# Substitutions in a minibinder against a halobacterial STAS/SEC14 domain-containing protein

The target was a STAS/SEC14 domain-containing protein from Halobacteria.

Target sequence: MVSIDDLSHVEYERSGSVGVWRITDFAAYFDSGEIEHGQDHYREEAGKDSMDGTVIVIENAESLGSAIQDSLDHINEEWSKLADDVNIDRLAYVAEGMMSTTVKMKTETDVETESFDSAEEAVEWCQRA

Starting binder: HLTPEERLDRAEERAREILFRRMAAVEAAAPLIDEGEYRRLLFATIGDFLRTYLTINARREEVARLRAQ

The predicted pose of the binder on its target:
Amino acid sequence: MVSIDDLSHVEYERSGSVGVWRITDFAAYFDSGEIEHGQDHYREEAGKDSMDGTVIVIENAESLGSAIQDSLDHINEEWSKLADDVNIDRLAYVAEGMMSTTVKMKTETDVETESFDSAEEAVEWCQRA
Amino acid sequence: HLTPEERLDRAEERAREILFRRMAAVEAAAPLIDEGEYRRLLFATIGDFLRTYLTINARREEVARLRAQ
């Protein structure tokens, strides 16, 4: 079992049937060795019977500019597989501080994925599943 | 002869080319390695790109600051 307190670059909160994982420093998260622990925490929380959706918020995404887009295209295939493994219907990404267009990313799973401008929009979209 | 800004633009282009080539190599390796190793290679490749990108952008901010006094 991995506590959220063991992760220095990720915060978690629940909004009804939607789990919201907030990555406070996206580049550091990938550099820190925390990813496997974060995925273990994800499997535990998202795997609960009452969960339908996942929102991943990337704080200060404007500092990464278009690099977020390049990275998410490669990441989504793997994170949608994790969501599918735990029966999550919708996976949403929010790049805070960016005026990005919403893009529906393709995946080999049945998990629907989308990007949003705000966590509120992402949560609402996940709840309409 | 390139300005500091032009050098940073070139460095970013190279970083994106490296990301593309390494991702292609990771995908080519995918059938030969287990899922855990695939994920580790994928995320390390992304981490390396993000670190490089942030370094370039920090330098852009420094160049802009020096010009503004």

Every structure and every statement about binding here came from computation, and none from experiment.

## Around the target's Asp70 and Gln39

Round 1 made Arg16→Gln in the binder's first helix, with essentially no change in predicted affinity from the starting parent. Arginine had formed a salt bridge with target Asp70 and a hydrogen bond to Ser66, whereas glutamine only grazed them. The contacts did not explain why that loss was tolerated. Arg16 stayed.

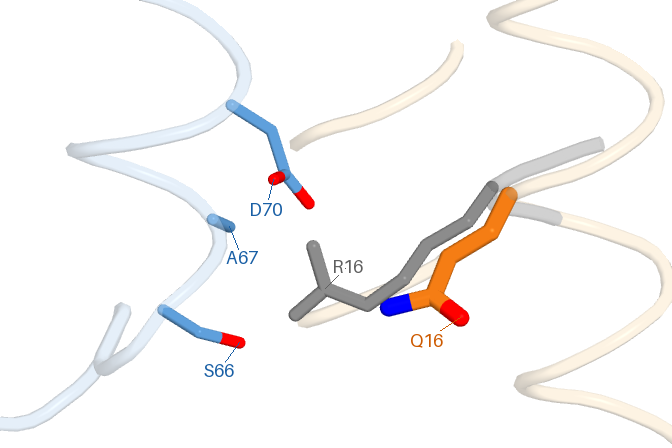
Arg16→Gln beside target Ser66, Ala67 and Asp70, with the old side chain gray, the new one orange and target residues blue. These views use one predicted model apiece and draw its polar contacts as dashes; only those that persist from model to model count as bonds in the text.

In round 2, the sequence containing Phe43→Tyr, in the second helix, was predicted to bind more tightly and became the parent. The ring still lay against target Phe30 and Ile35, but now also met Gln39 and hydrogen-bonded to Gln39 and Trp79. Tyrosine plausibly improved on phenylalanine by offering a hydroxyl to the polar groups beside this hydrophobic patch. Binder Leu19 and Leu42 also picked up target His74 and Ile75, respectively.

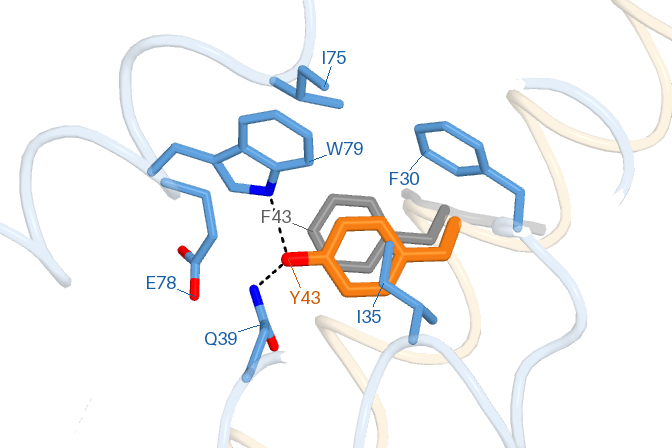
Phe43→Tyr among target Phe30, Ile35, Gln39 and Trp79.

With Phe49→Tyr in round 3, the binder's modelled hold was far stronger, and the substitution was kept. This second-helix ring retained its contacts with target Ala67 and Asp70 and added a hydrogen bond to Asp70, while binder Phe20 reached target His74. A carboxylate is a good acceptor, so supplying a donor probably accounted for much of the gain.

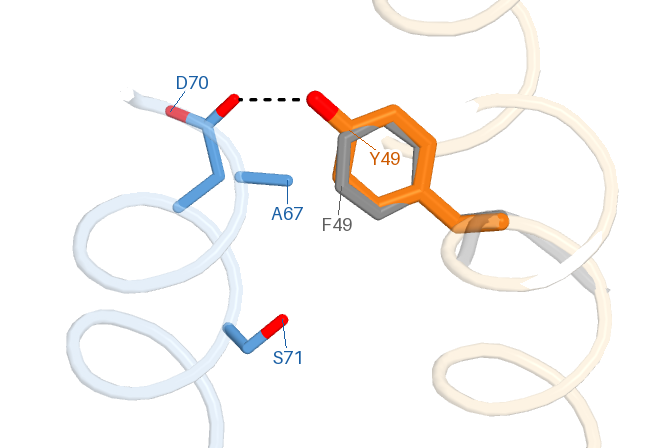
Phe49→Tyr beside target Ala67, Asp70 and Ser71.

Compared with that parent, the binder carrying Tyr43→Arg in round 4 showed a large loss of predicted affinity. Arginine still touched target Phe30 and Ile35 and bonded to Gln39, and it even formed salt bridges with Glu36 and Glu78, but the bond to Trp79 went. Those ion pairs may not have repaid the cost of stripping water from a charge beside hydrophobic residues.

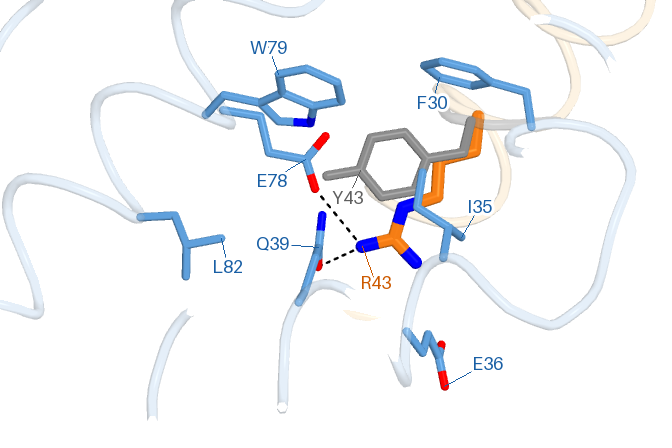
Tyr43→Arg among target Phe30, Ile35, Glu36, Gln39, Glu78 and Trp79.

Round 5's sequence, containing Tyr43→Met, was computed to bind far more loosely, so tyrosine remained. Methionine lay against target Phe30, Ile35 and Ile75, without the hydrogen bonds to Gln39 and Trp79. Hydrophobic contact alone apparently did not guarantee a fit, perhaps because a flexible, unbranched chain is costly to hold still.

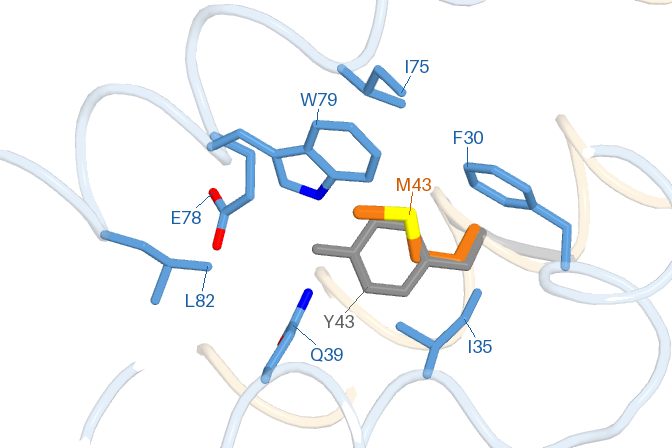
Tyr43→Met among target Phe30, Ile35, Gln39, Ile75 and Trp79.

## The second helix, from the target's Glu78 to Leu64

Round 6 combined Tyr38→His with Leu54→Phe, and the predicted hold was far weaker. Binder Tyr38 had rested against target Glu78, and Leu54 against target Leu64, but neither replacement found a stable partner. Between them, binder Leu42, Ile46 and Leu50 lost contact with target Ile75, Ser71 and Leu64, respectively. This suggested a poorer seating of the whole helix, though the damage could not be assigned to either substitution. Neither was kept.

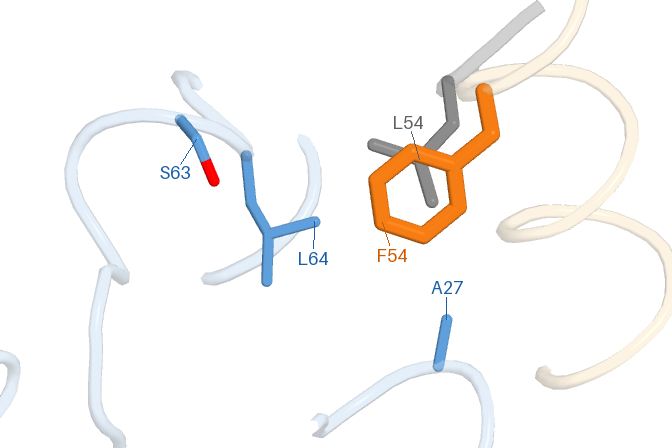
Leu54→Phe near target Ala27, Ser63 and Leu64.

In round 7, Leu42→Thr brought a loss of computed affinity relative to the parent and was dropped. Leucine had spanned target Ile75 and Glu78, while threonine merely brushed His74. Binder Arg39 also lost its packing against target Glu78, as did Ile46 against target Ser71. The shorter, more polar side chain probably left this space underfilled.

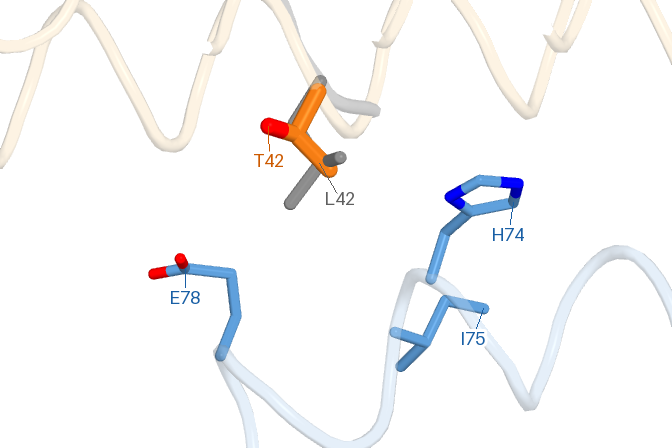
Leu42→Thr beside target His74, Ile75 and Glu78.

The Tyr53→Phe sequence of round 8 was predicted to bind about as tightly as the parent, which was retained. Both rings lay on target Leu64 and Ala67. The starting design's hydrogen bond from Tyr53 to the target's Leu64 backbone was already absent in this parent, so the hydroxyl seemed to have little to do.

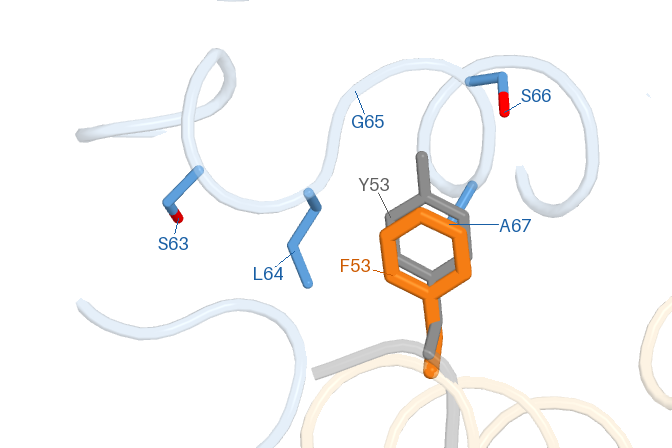
Tyr53→Phe along the target segment from Ser63 to Ala67.

## Along the target helix bearing Asp70 and His74

In round 9, Leu19→Phe and Tyr49→His together made the modelled hold stronger, and both passed into the parent. Where Leu19 had touched target His74, phenylalanine lay against Asp70 and Ser71. His49 preserved the contact with target Ala67 and the hydrogen bond to Asp70, though it no longer packed against that aspartate.

The surroundings shifted too. Binder Glu12 gained a hydrogen bond to target Ser66, Phe20 moved from target His74 to Asp70, and Leu50 reached target Ala67. Binder Leu42 let go of target Ile75, and Asn57 lost its bond to the target's Ser63 backbone. The gain could be credited only to the pair.

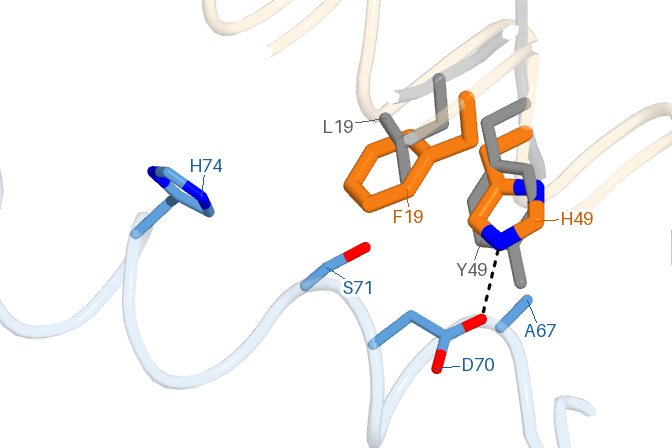
Leu19→Phe and Tyr49→His beside target Ala67, Asp70, Ser71 and His74.

Against this new parent, His49→Phe in round 10 produced a large drop in predicted affinity, and histidine stayed. Phenylalanine touched target Ala67 and Asp70 but could not hydrogen-bond to the carboxylate. Binder Glu12 and Ile46 also lost target Ser66 and Ser71, and added contacts at target Ser63 did not compensate. Taken with round 3, this argued that position 49 needed a donor for Asp70.

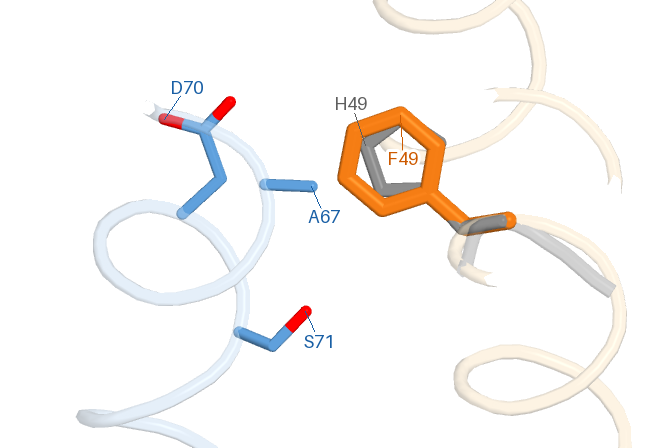
His49→Phe beside target Ala67, Asp70 and Ser71.

In round 11, the sequence containing Glu27→Arg was computed to bind with much the same tightness and was not carried forward. The first-helix glutamate had leaned on target His74. Arginine hydrogen-bonded to that histidine and formed a salt bridge with target Glu77, and binder Phe19 and Tyr43 gained some packing. Competition from water may have left the new polar interactions with little net value.

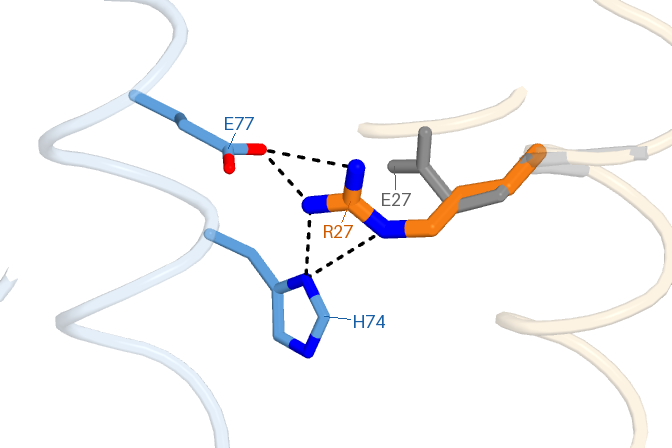
Glu27→Arg near target His74 and Glu77.

## The Glu78 and Ser66 ends of the target site

The Arg39→Phe variant of round 12 had a weaker predicted hold, so arginine remained. On the second helix, binder Arg39 had formed a salt bridge with target Glu78 while sitting near the like charge of target Arg43. Phenylalanine removed both interactions and simply rested on Glu78. The attraction had probably outweighed the repulsion, and a new hydrogen bond from binder Tyr38 to target Glu78, with added contacts at Ser63, did not make up the difference.

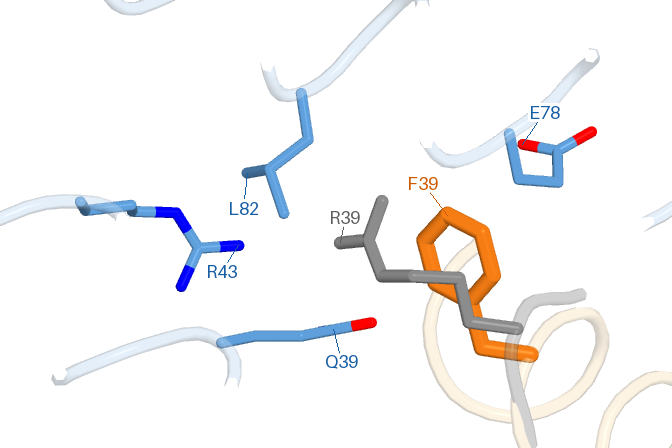
Arg39→Phe among target Gln39, Arg43, Glu78 and Leu82.

Round 13's Glu12→Asp showed no appreciable change in computed affinity, and the parent stood. The shorter first-helix side chain kept its charge but scarcely reached target Ser66, losing the hydrogen bond. That bond therefore appeared to contribute little.

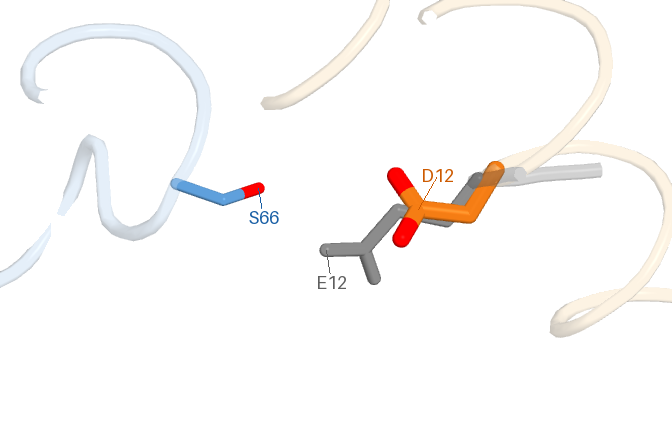
Glu12→Asp beside target Ser66.

With Tyr43→Ile in round 14, the sequence was predicted to bind about as tightly as the parent, which kept its tyrosine. Isoleucine contacted only target Ile35, giving up Phe30 and the hydrogen bonds to Gln39 and Trp79. The contacts did not explain this tolerance, and those bonds could hardly be called essential. A compact, branched side chain may have been easier to accommodate than methionine or arginine, although those were tried in an earlier parent.

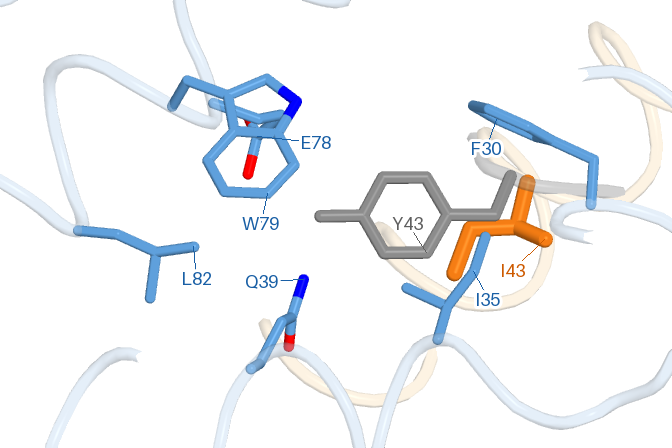
Tyr43→Ile among target Phe30, Ile35, Gln39 and Trp79.

In round 15, Arg16→His weakened the modelled hold and was discarded. The salt bridge with target Asp70 became a hydrogen bond, and binder Glu12 lost target Ser66, while binder Leu54 and Asn57 gained target Ser63. Loss of charge alone was an incomplete explanation, since neutral glutamine had been tolerated in round 1. The rigid imidazole may have fitted less well, or arginine may have mattered more once its neighbours had changed.

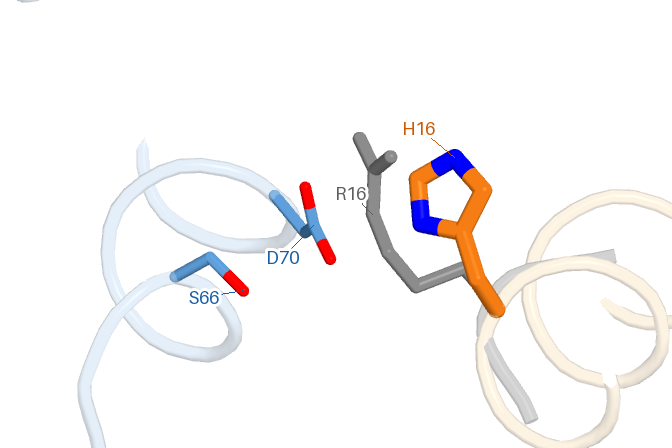
Arg16→His near target Ser66 and Asp70.

The binder carrying Leu42→Phe in round 16 showed lower predicted affinity than the parent, and leucine stayed. The ring kept contact with target Glu78 and added His74. Despite some gains elsewhere, binder Arg39 lost its salt bridge with target Glu78, along with its proximity to target Arg43, and binder Tyr43 no longer packed against target Gln39. Phenylalanine seemed to crowd a space that threonine had failed to fill.

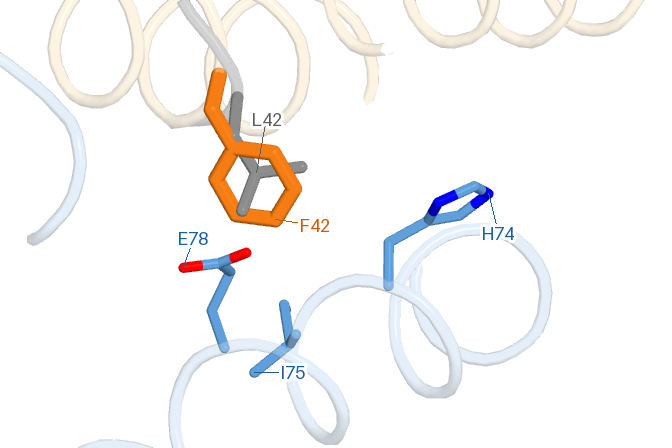
Leu42→Phe beside target His74, Ile75 and Glu78.

In round 17, the Glu12→Gln sequence was computed to bind with essentially unchanged tightness and was not adopted. Glutamine made only glancing contact with target Ser66 in place of the hydrogen bond. Together with the aspartate result, this suggested that neither the bond nor the negative charge mattered much.

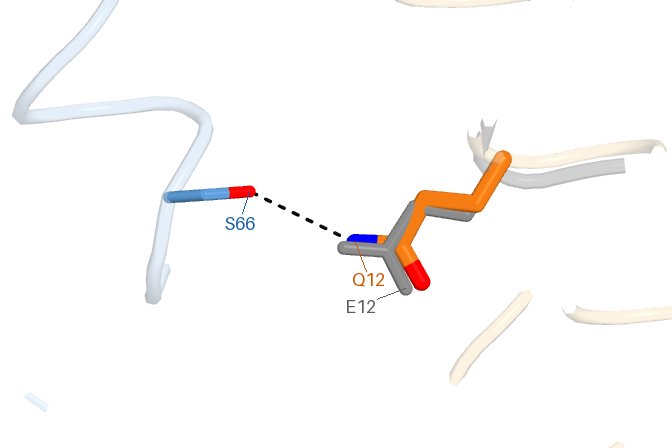
Glu12→Gln beside target Ser66.

In the Tyr53→Val variant of round 18, the predicted hold was about the same, leaving the parent in place. Valine retained target Ala67 but lost Leu64 and Gly65. Meanwhile binder Leu54 and Asn57 engaged target Ser63, and Tyr43 touched target Glu78. These gains may have offset the missing ring, or the ring may have contributed little.

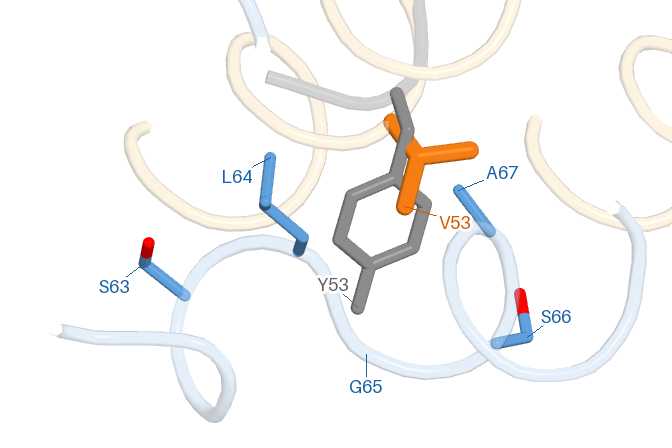
Tyr53→Val along the target segment from Ser63 to Ala67.

## The interface as a whole

The best design was the parent established in round 9, which carried Leu19→Phe, Phe43→Tyr and Phe49→His relative to the start. It was predicted to bind far more tightly than the starting binder, and its interface was modelled with confidence.

Final binder: HLTPEERLDRAEERAREIFFRRMAAVEAAAPLIDEGEYRRLLYATIGDHLRTYLTINARREEVARLRAQ

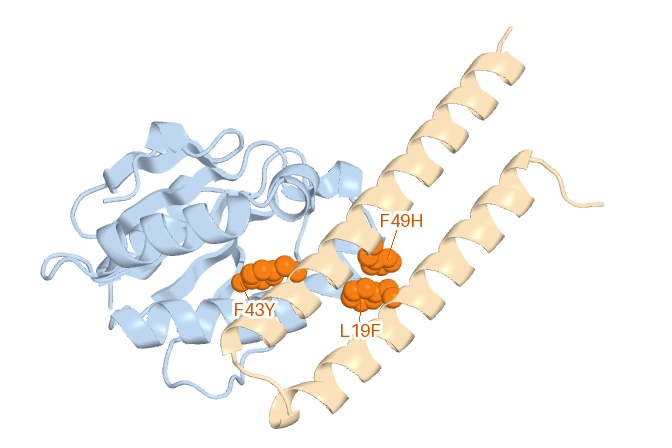
The final complex, with the target pale blue, the binder pale orange and the side chains that differ from the start as orange spheres.

The predictions favored a binder whose second helix laid hydrophobic side chains across the target, with polar partners alongside. Binder Ile46 and Leu50 formed the centre, covering target residues including Phe26, Phe30, Leu64, Ile68 and Ile75, while binder Arg51 paired with target Asp31. These positions were never varied, so their importance was inferred from the structure alone.

The clearest preference was for a hydrogen-bonding ring, histidine or tyrosine, at binder position 49 facing target Asp70. Phe19 accompanied the histidine but was never assessed alone. At position 43 the predictions favored tyrosine, tolerated isoleucine and strongly disfavored the long, flexible arginine and methionine. Near target Glu78 they favored a medium-sized aliphatic leucine at binder position 42 and a positive arginine at 39. Binder positions 12, 27 and 53 tolerated the replacements tried, and Arg16 could give way to glutamine in the starting design. The other choices to avoid, on these predictions, were phenylalanine at 39 or 49, a small polar or bulky aromatic residue at 42, histidine at 16, and His38 combined with Phe54.